# Nanobody design against a (2Fe-2S)-binding protein from Myxococcia

This site poses a mixed chemical problem. A cysteine-rich loop exposes polar side chains and backbone groups beside a helix bearing aromatic, aliphatic and acidic residues. A binder has to replace the water around the polar groups while also covering the oily ones.

The target is a (2Fe-2S)-binding protein from Myxococcia, or possibly one domain of it: MPRLVFERTGFVVDYPDGVSVAEACDRDIRAGVPFSCRHANCGICRLEVTEGMDLCEPRTEWEDELLTYLKERPSVRLGCQLRIAAGAGVVRLRVI

The starting binder is a nanobody (VHH): EVQLQASGGGFVQPGGSLRLSCAASGATSDVNWMGWFRQAPGKEREFVSAIISFRSNIHYYADSVKGRFTISRDNSKNTVYLQMNSLRAEDTATYYCAWNDLRRSGGDYFYWGQGTQVTVSS

In silico complex, binder last:
Amino acid sequence: MPRLVFERTGFVVDYPDGVSVAEACDRDIRAGVPFSCRHANCGICRLEVTEGMDLCEPRTEWEDELLTYLKERPSVRLGCQLRIAAGAGVVRLRVI
Amino acid sequence: EVQLQASGGGFVQPGGSLRLSCAASGATSDVNWMGWFRQAPGKEREFVSAIISFRSNIHYYADSVKGRFTISRDNSKNTVYLQMNSLRAEDTATYYCAWNDLRRSGGDYFYWGQGTQVTVSS
């Protein structure tokens, strides 16, 4: 069961079946992740995964294209595209 | 330093129209977010509309304003406009222009203009 930790706000939540980060944020404003386009077009929702990348599904094609264009590190994801699989561990997310 | 000057707010009857404008000075990024949020008393600030300045200048709208509001940009003046038609009482809010250099950082580092009040009342 992954535990999601939103570092900026200190918000912690468990999702035993996994979750999309956008859905987790929509359920509780304490997640504190900003959104605009939600379609991998702007980069407003950028997060760094500081722990638990092995539970993160790979970047989507559009996500990878945008983050490569913006010259972001491999640890950076778009909150609107990031899906967390079910599994043991902690996924730590830092707004950037 | 980016500075934003917003104008065009006012008092209008339901069904009326207003046009907001926001000029950005000091903005040098070729990949940017420029747009509008709004905040009504006692409510959270919410996204309204934006233009993202790369690829083909992508336009986005909150569901609550789609079909009524139109965002546009004058590239020569680095100015964004929000045409607000068919205004409703629930559109009453302080409207904030915002700008983000998408090459530098995500959404924690918006530059904000001063708000402009929009009041829709009969």

All structures and binding effects here are computed judgments of a modelled interface, not measurements. Numbering is sequential along each chain, without an antibody scheme. Mutations are always in the binder, and each trial is compared with the parent sequence, the best design up to that point.

## CDR3 and the target around Ile44

After Ser105→Asn/Gly107→Met, the binder is predicted to gain affinity over the parent sequence. Ser105 hydrogen-bonds to target Arg46 through its backbone; Asn105 also bonds to Arg46 and adds packing against target Ile96. Met107 trades glycine's backbone hydrogen bond with target Ile44 for packing on that residue, plausibly burying more nonpolar surface. The pose shifts too: binder Trp33 leaves target Ser36 and Ile44 to bond with Asn41, and framework Phe37 reaches target Ser36 and Cys37. Neither mutation can be credited alone, and both are carried forward.

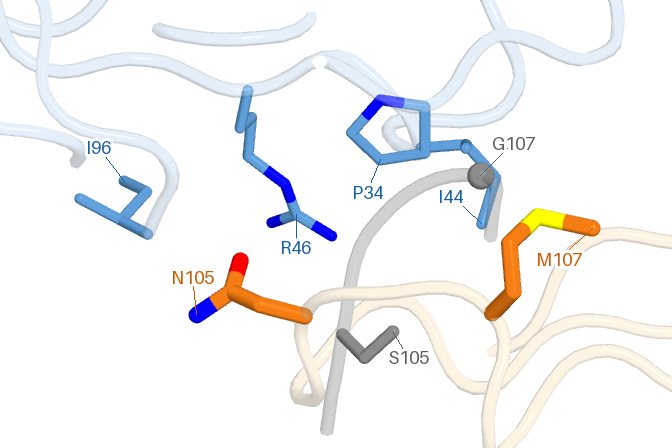
Ser105→Asn/Gly107→Met near target Ile44, Arg46 and Ile96, with the old binder laid onto the new pose, old side chains gray, new ones orange and target residues blue. Only one of the repeated predictions is pictured each time, with dashes for its possible hydrogen bonds; only those that persist from model to model count as bonds in the text.

Following Gly106→Ser/Phe110→Trp, predicted affinity decreases sharply. In the parent, Gly106 only grazes target Ile44 and Ile96, while Phe110 lies against Ser36 and Ile44. The variant has no reliable pose, so its contacts are unknown. An indole may not fit the phenyl ring's place, or the loop may need glycine's flexibility.

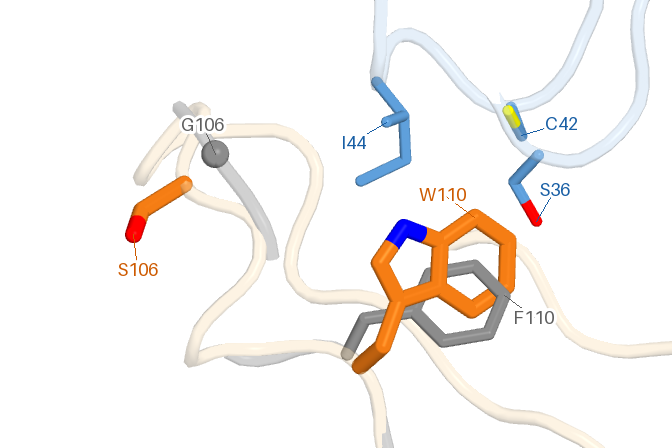
Gly106→Ser/Phe110→Trp laid onto the parent pose, near target Ser36 and Ile44.

Consider Gly106→Ser/Asp108→Gly, which makes modelled binding much worse and leaves the pose uncertain. Asp108 has no steady target contact in this parent and Gly106 hardly any, so contacts do not explain the result. Moving a glycine along CDR3 may change the loop's preferred shape.

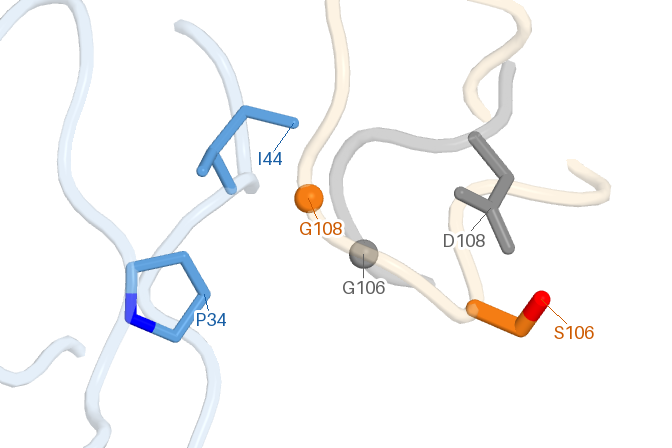
Gly106→Ser/Asp108→Gly laid onto the parent pose, near target Pro34 and Ile44.

## CDR1 and CDR2 between the helix and Asn41

The binder is changed by Phe54→Val/Arg55→Asn, and the computed outcome is a steep decline. In CDR2, Phe54 packs against Tyr69 of the target helix, and Arg55 forms a salt bridge with Glu65. Valine has no ring and asparagine is short and neutral, which may be why no clear pose emerges.

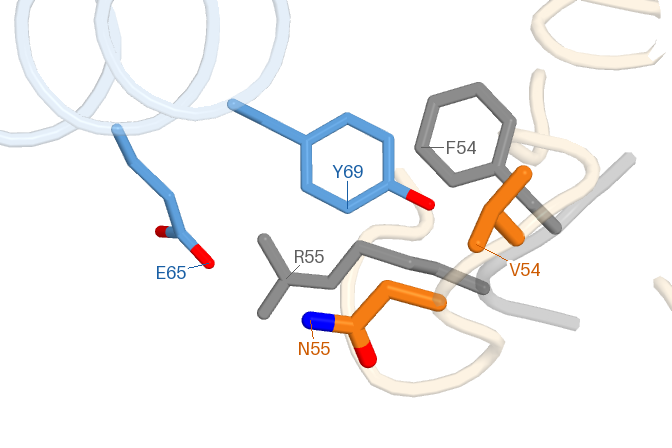
Phe54→Val/Arg55→Asn beside target Glu65 and Tyr69.

With Trp33→Thr/Ile52→Val, the binder shows a large predicted gain in affinity. Trp33 in CDR1 bonds to target Asn41 and covers it and Cys42; the smaller Thr33 still packs on Asn41 and bonds to its backbone. Ile52 only brushes target Asn41 and Leu66, whereas Val52 settles against Asn41.

Nearby, binder Ala50 gains contact with target Asn41, Phe54 with Leu66, and Arg55 with the Ala40 backbone, while binder Tyr60 loses Asn41 and Trp62. Less bulk seems to let the target loop seat more closely, though the two mutations' shares are unknown. Both join the parent sequence.

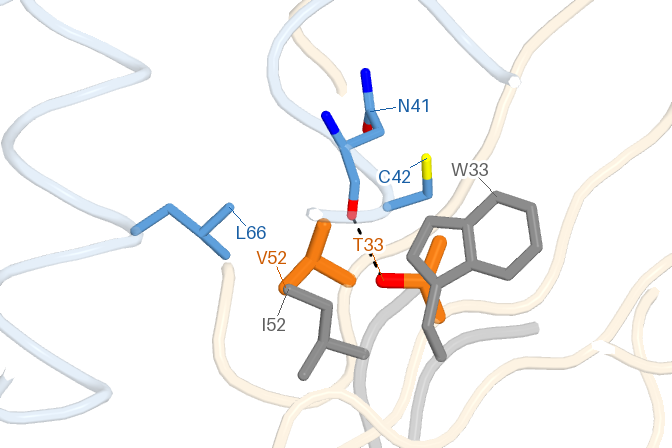
Trp33→Thr/Ile52→Val around target Asn41, Cys42 and Leu66.

## Cys42 and the neighboring nonpolar surface

Predicted affinity after Asn100→Leu/Gly106→Ser falls far below the parent's, with no dependable pose. Asn100 in CDR3 packs on target Cys42 and hydrogen-bonds to its backbone. Leucine is similar in size but cannot make that bond, and could leave a buried polar group unpaired. The accompanying serine prevents a firm attribution.

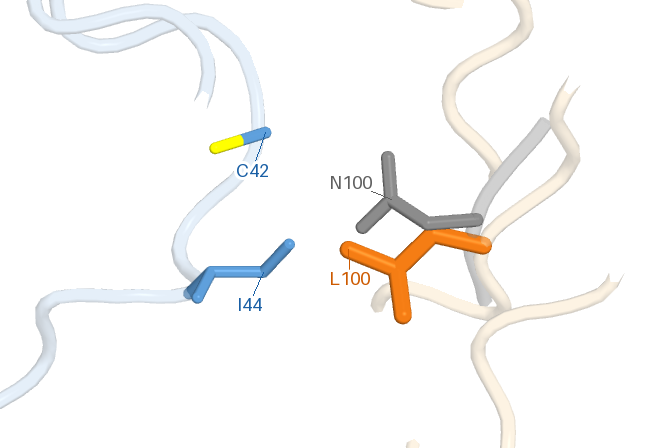
Asn100→Leu beside target Cys42 and Ile44.

Take Phe54→Met/Leu102→Tyr, which is expected to weaken binding greatly. Phe54 now spans target Glu65, Leu66 and Tyr69. Leu102 in CDR3 sits among target Cys42, Leu66 and Leu70, and its backbone bonds to Arg46. The variant cannot be placed with confidence; tyrosine may crowd that nonpolar recess, and methionine lacks a flat face for the helix.

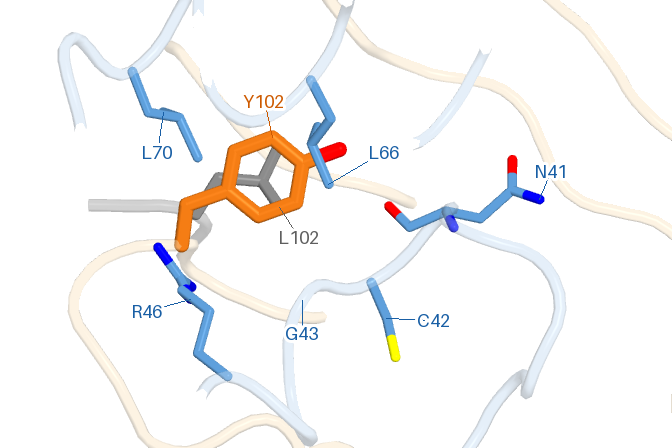
Leu102→Tyr laid onto the parent pose, among target Cys42, Arg46, Leu66 and Leu70.

The mutations Phe54→Leu/Phe110→Tyr bring a large predicted decline, although both look conservative. Leucine stays hydrophobic but gives up the ring that meets target Tyr69. Tyrosine keeps the ring near target Ser36 and Ile44 but adds a hydroxyl needing room and a partner. Either could account for the unresolved pose.

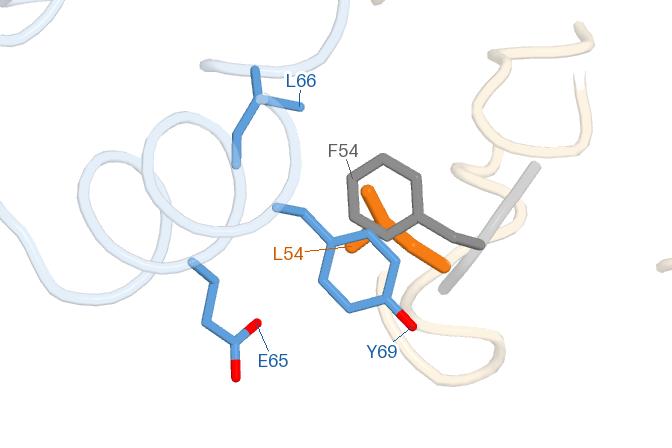
Phe54→Leu against target Glu65, Leu66 and Tyr69.

After Gly106→Ser/Tyr109→Arg, the binder is predicted to lose much of its affinity and has no settled pose. Gly106 merely skims target Ile44 and Tyr109 has no lasting contact, so the interface offers no direct explanation. Gly106→Ser recurs in several declines, which casts suspicion on it, but it is never tried alone.

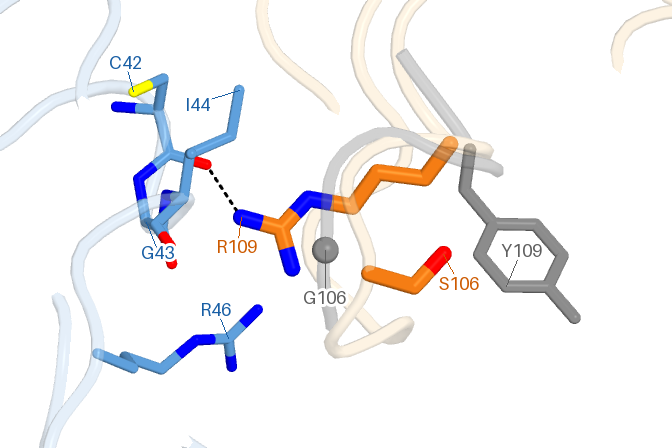
Gly106→Ser/Tyr109→Arg near target Cys42, Ile44 and Arg46.

## Polar groups along the loop and at Arg46

Computed affinity following Thr33→Val/Asn105→Phe drops steeply, and the pose is uncertain. Valine mimics threonine's shape without the hydroxyl that can bond to the backbone of target Asn41. Phenylalanine might still cover target Ile96, but lacks asparagine's amide for Arg46. Lost hydrogen bonding at either position is a reasonable explanation.

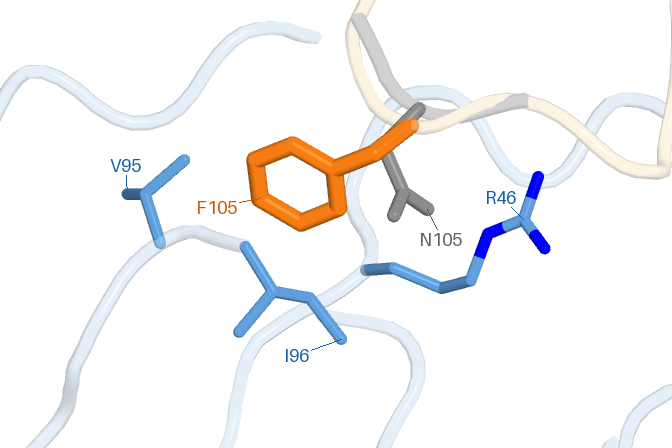
Asn105→Phe laid onto the parent pose, near target Arg46, Val95 and Ile96.

Consider Ala50→Thr/Asn100→Val, which greatly worsens predicted binding. Ala50 in CDR2 rests against target Asn41, where a branched side chain may not fit. Valine also removes the amide facing the backbone of target Cys42. No trustworthy pose is available to distinguish these effects.

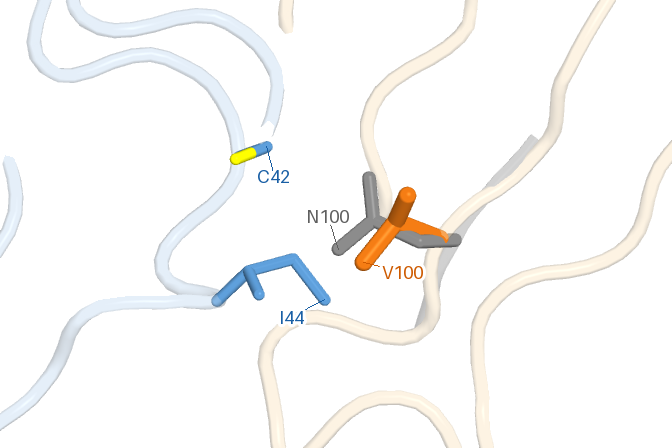
Asn100→Val beside target Cys42 and Ile44.

For Val52→Ser/Asn100→Gly, the modelled outcome is a severe decline, with no convincing pose. Serine offers less nonpolar surface to target Asn41, and glycine leaves no side chain to meet Cys42. Since shrinking position 100 fares poorly too, bulk alone is an unlikely explanation there; the missing amide fits better.

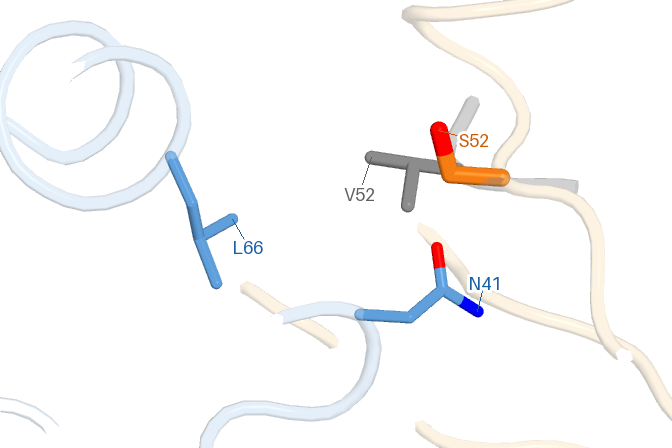
Val52→Ser near target Asn41 and Leu66.

With His59→Phe/Phe110→Asn, the binder is expected to lose affinity heavily, and its placement is unclear. His59 in CDR2 hydrogen-bonds to target Asn41 and the His39 backbone while packing on Trp62. Phenylalanine retains a ring but can make neither bond. Asn110 meanwhile offers a small polar group where Phe110 covers target Ile44.

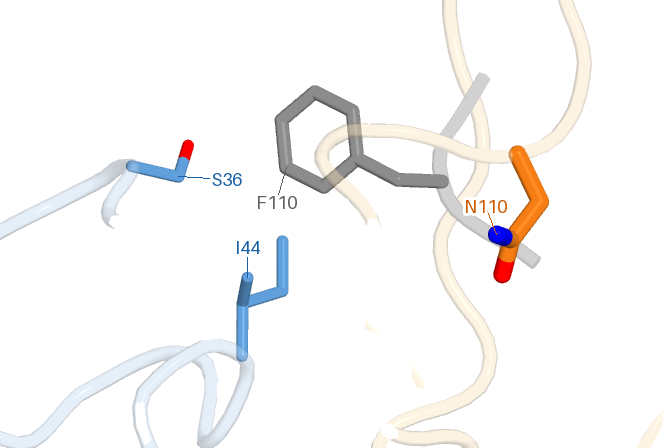
Phe110→Asn beside target Ser36 and Ile44.

## The helix face and the loop's flanks

Following Phe54→Trp/Arg55→Asp, predicted affinity decreases greatly and no firm pose emerges. In this parent, Arg55 bonds to target Asn41 and the backbones of Ala40 and Trp62, packs along Trp62 and Glu65, and pairs with Glu65's charge. Aspartate lacks that reach and would probably repel Glu65. Trp54 remains aromatic but may not match phenylalanine's fit on the helix.

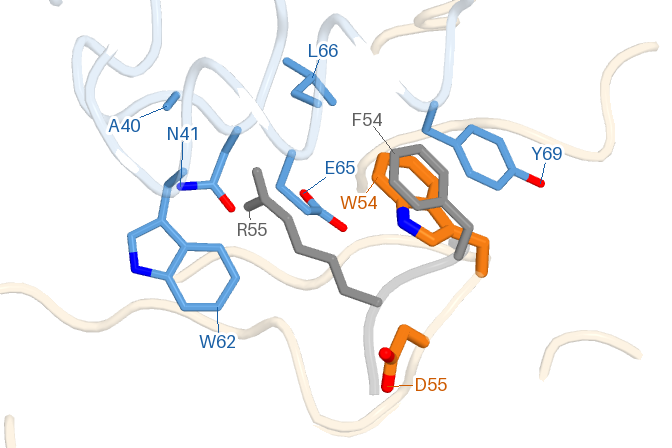
Phe54→Trp/Arg55→Asp laid onto the parent pose, near target Asn41, Trp62, Glu65 and Tyr69.

Take Arg104→Trp/Phe110→Ser, which is computed to impair binding severely, leaving the pose in doubt. Arg104 in CDR3 bonds to target Arg46 through its backbone, something tryptophan could in principle preserve. Loss of the phenyl ring on target Ser36 and Ile44 is the more direct explanation, though it is not isolated.

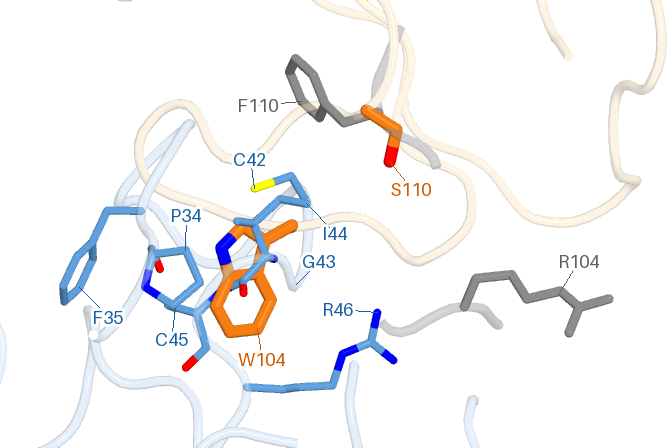
Arg104→Trp/Phe110→Ser laid onto the parent pose, near target Phe35, Ile44 and Arg46.

The binder receives Arg55→Ser/Phe110→Ile, and the predicted result is a large decline without a reliable pose. Serine is too short to link target Asn41 to Glu65, suggesting that position 55 needs length as well as charge. Isoleucine is hydrophobic, but its branched shape may cover target Ile44 less well than a ring.

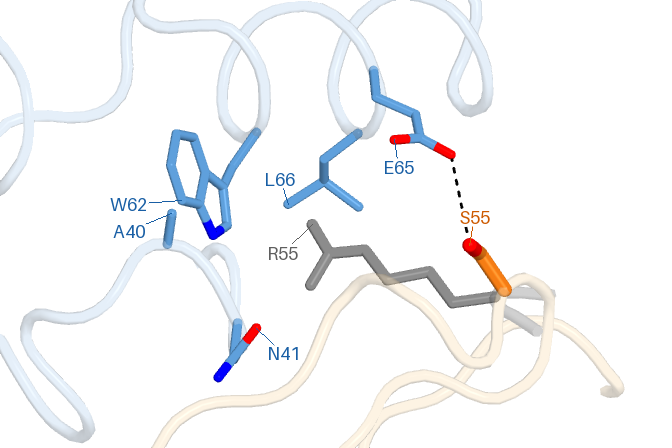
Arg55→Ser near target Ala40, Asn41, Trp62 and Glu65.

After Val52→Tyr/Asn100→Met, the binder shows a large predicted loss of affinity and no definite pose. Tyrosine probably crowds target Asn41, where valine fits closely. Methionine, like leucine, valine and glycine, cannot reproduce asparagine's bond to the target Cys42 backbone.

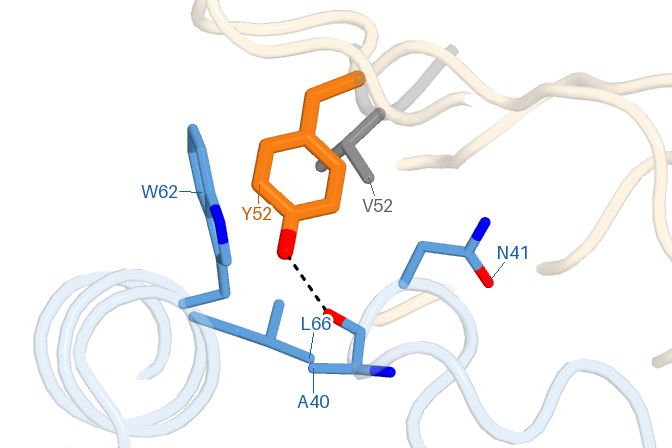
Val52→Tyr near target Ala40, Asn41, Trp62 and Leu66.

## The resulting interface

The best design carries Trp33→Thr/Ile52→Val/Ser105→Asn/Gly107→Met. It is predicted to bind far better than the start, with moderate confidence in its interface.

Its sequence is: EVQLQASGGGFVQPGGSLRLSCAASGATSDVNTMGWFRQAPGKEREFVSAIVSFRSNIHYYADSVKGRFTISRDNSKNTVYLQMNSLRAEDTATYYCAWNDLRRNGMDYFYWGQGTQVTVSS

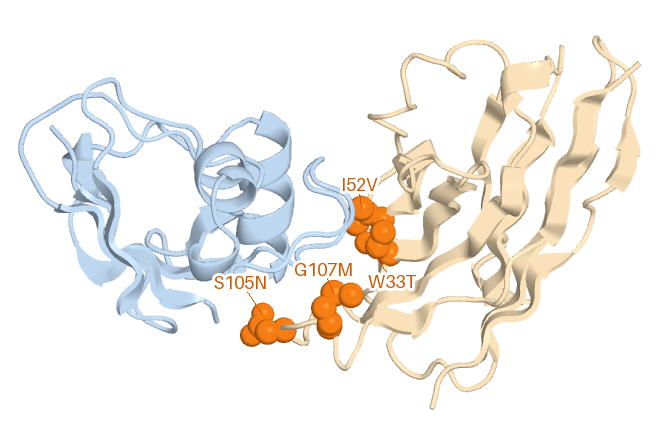
The final complex, with the target pale blue, the binder pale orange and side chains that differ from the start as orange spheres.

Because mutations come in pairs, preferences at single positions remain inferences. The predictions favor compact side chains around target Asn41: a small hydrogen-bonding threonine at binder position 33, alanine at 50 and valine at 52. They favor polar partners for the loop's backbone, with binder Asn100 at Cys42 and His59 at His39. On the helix, they favor a long, positive Arg55 for target Glu65, Phe54 against Leu66 and Tyr69, and aliphatic Leu102 beside Leu66 and Leu70. Binder Met107 and Phe110 cover target Ile44, while Asn105 bonds to Arg46.

The same predictions argue against crowding target Asn41, making the binder's hydrogen-bonding side chains nonpolar, shortening Arg55 or reversing its charge, and replacing Phe54 or Phe110 even with close relatives. They also support keeping binder Gly106, despite its minimal contact with the target.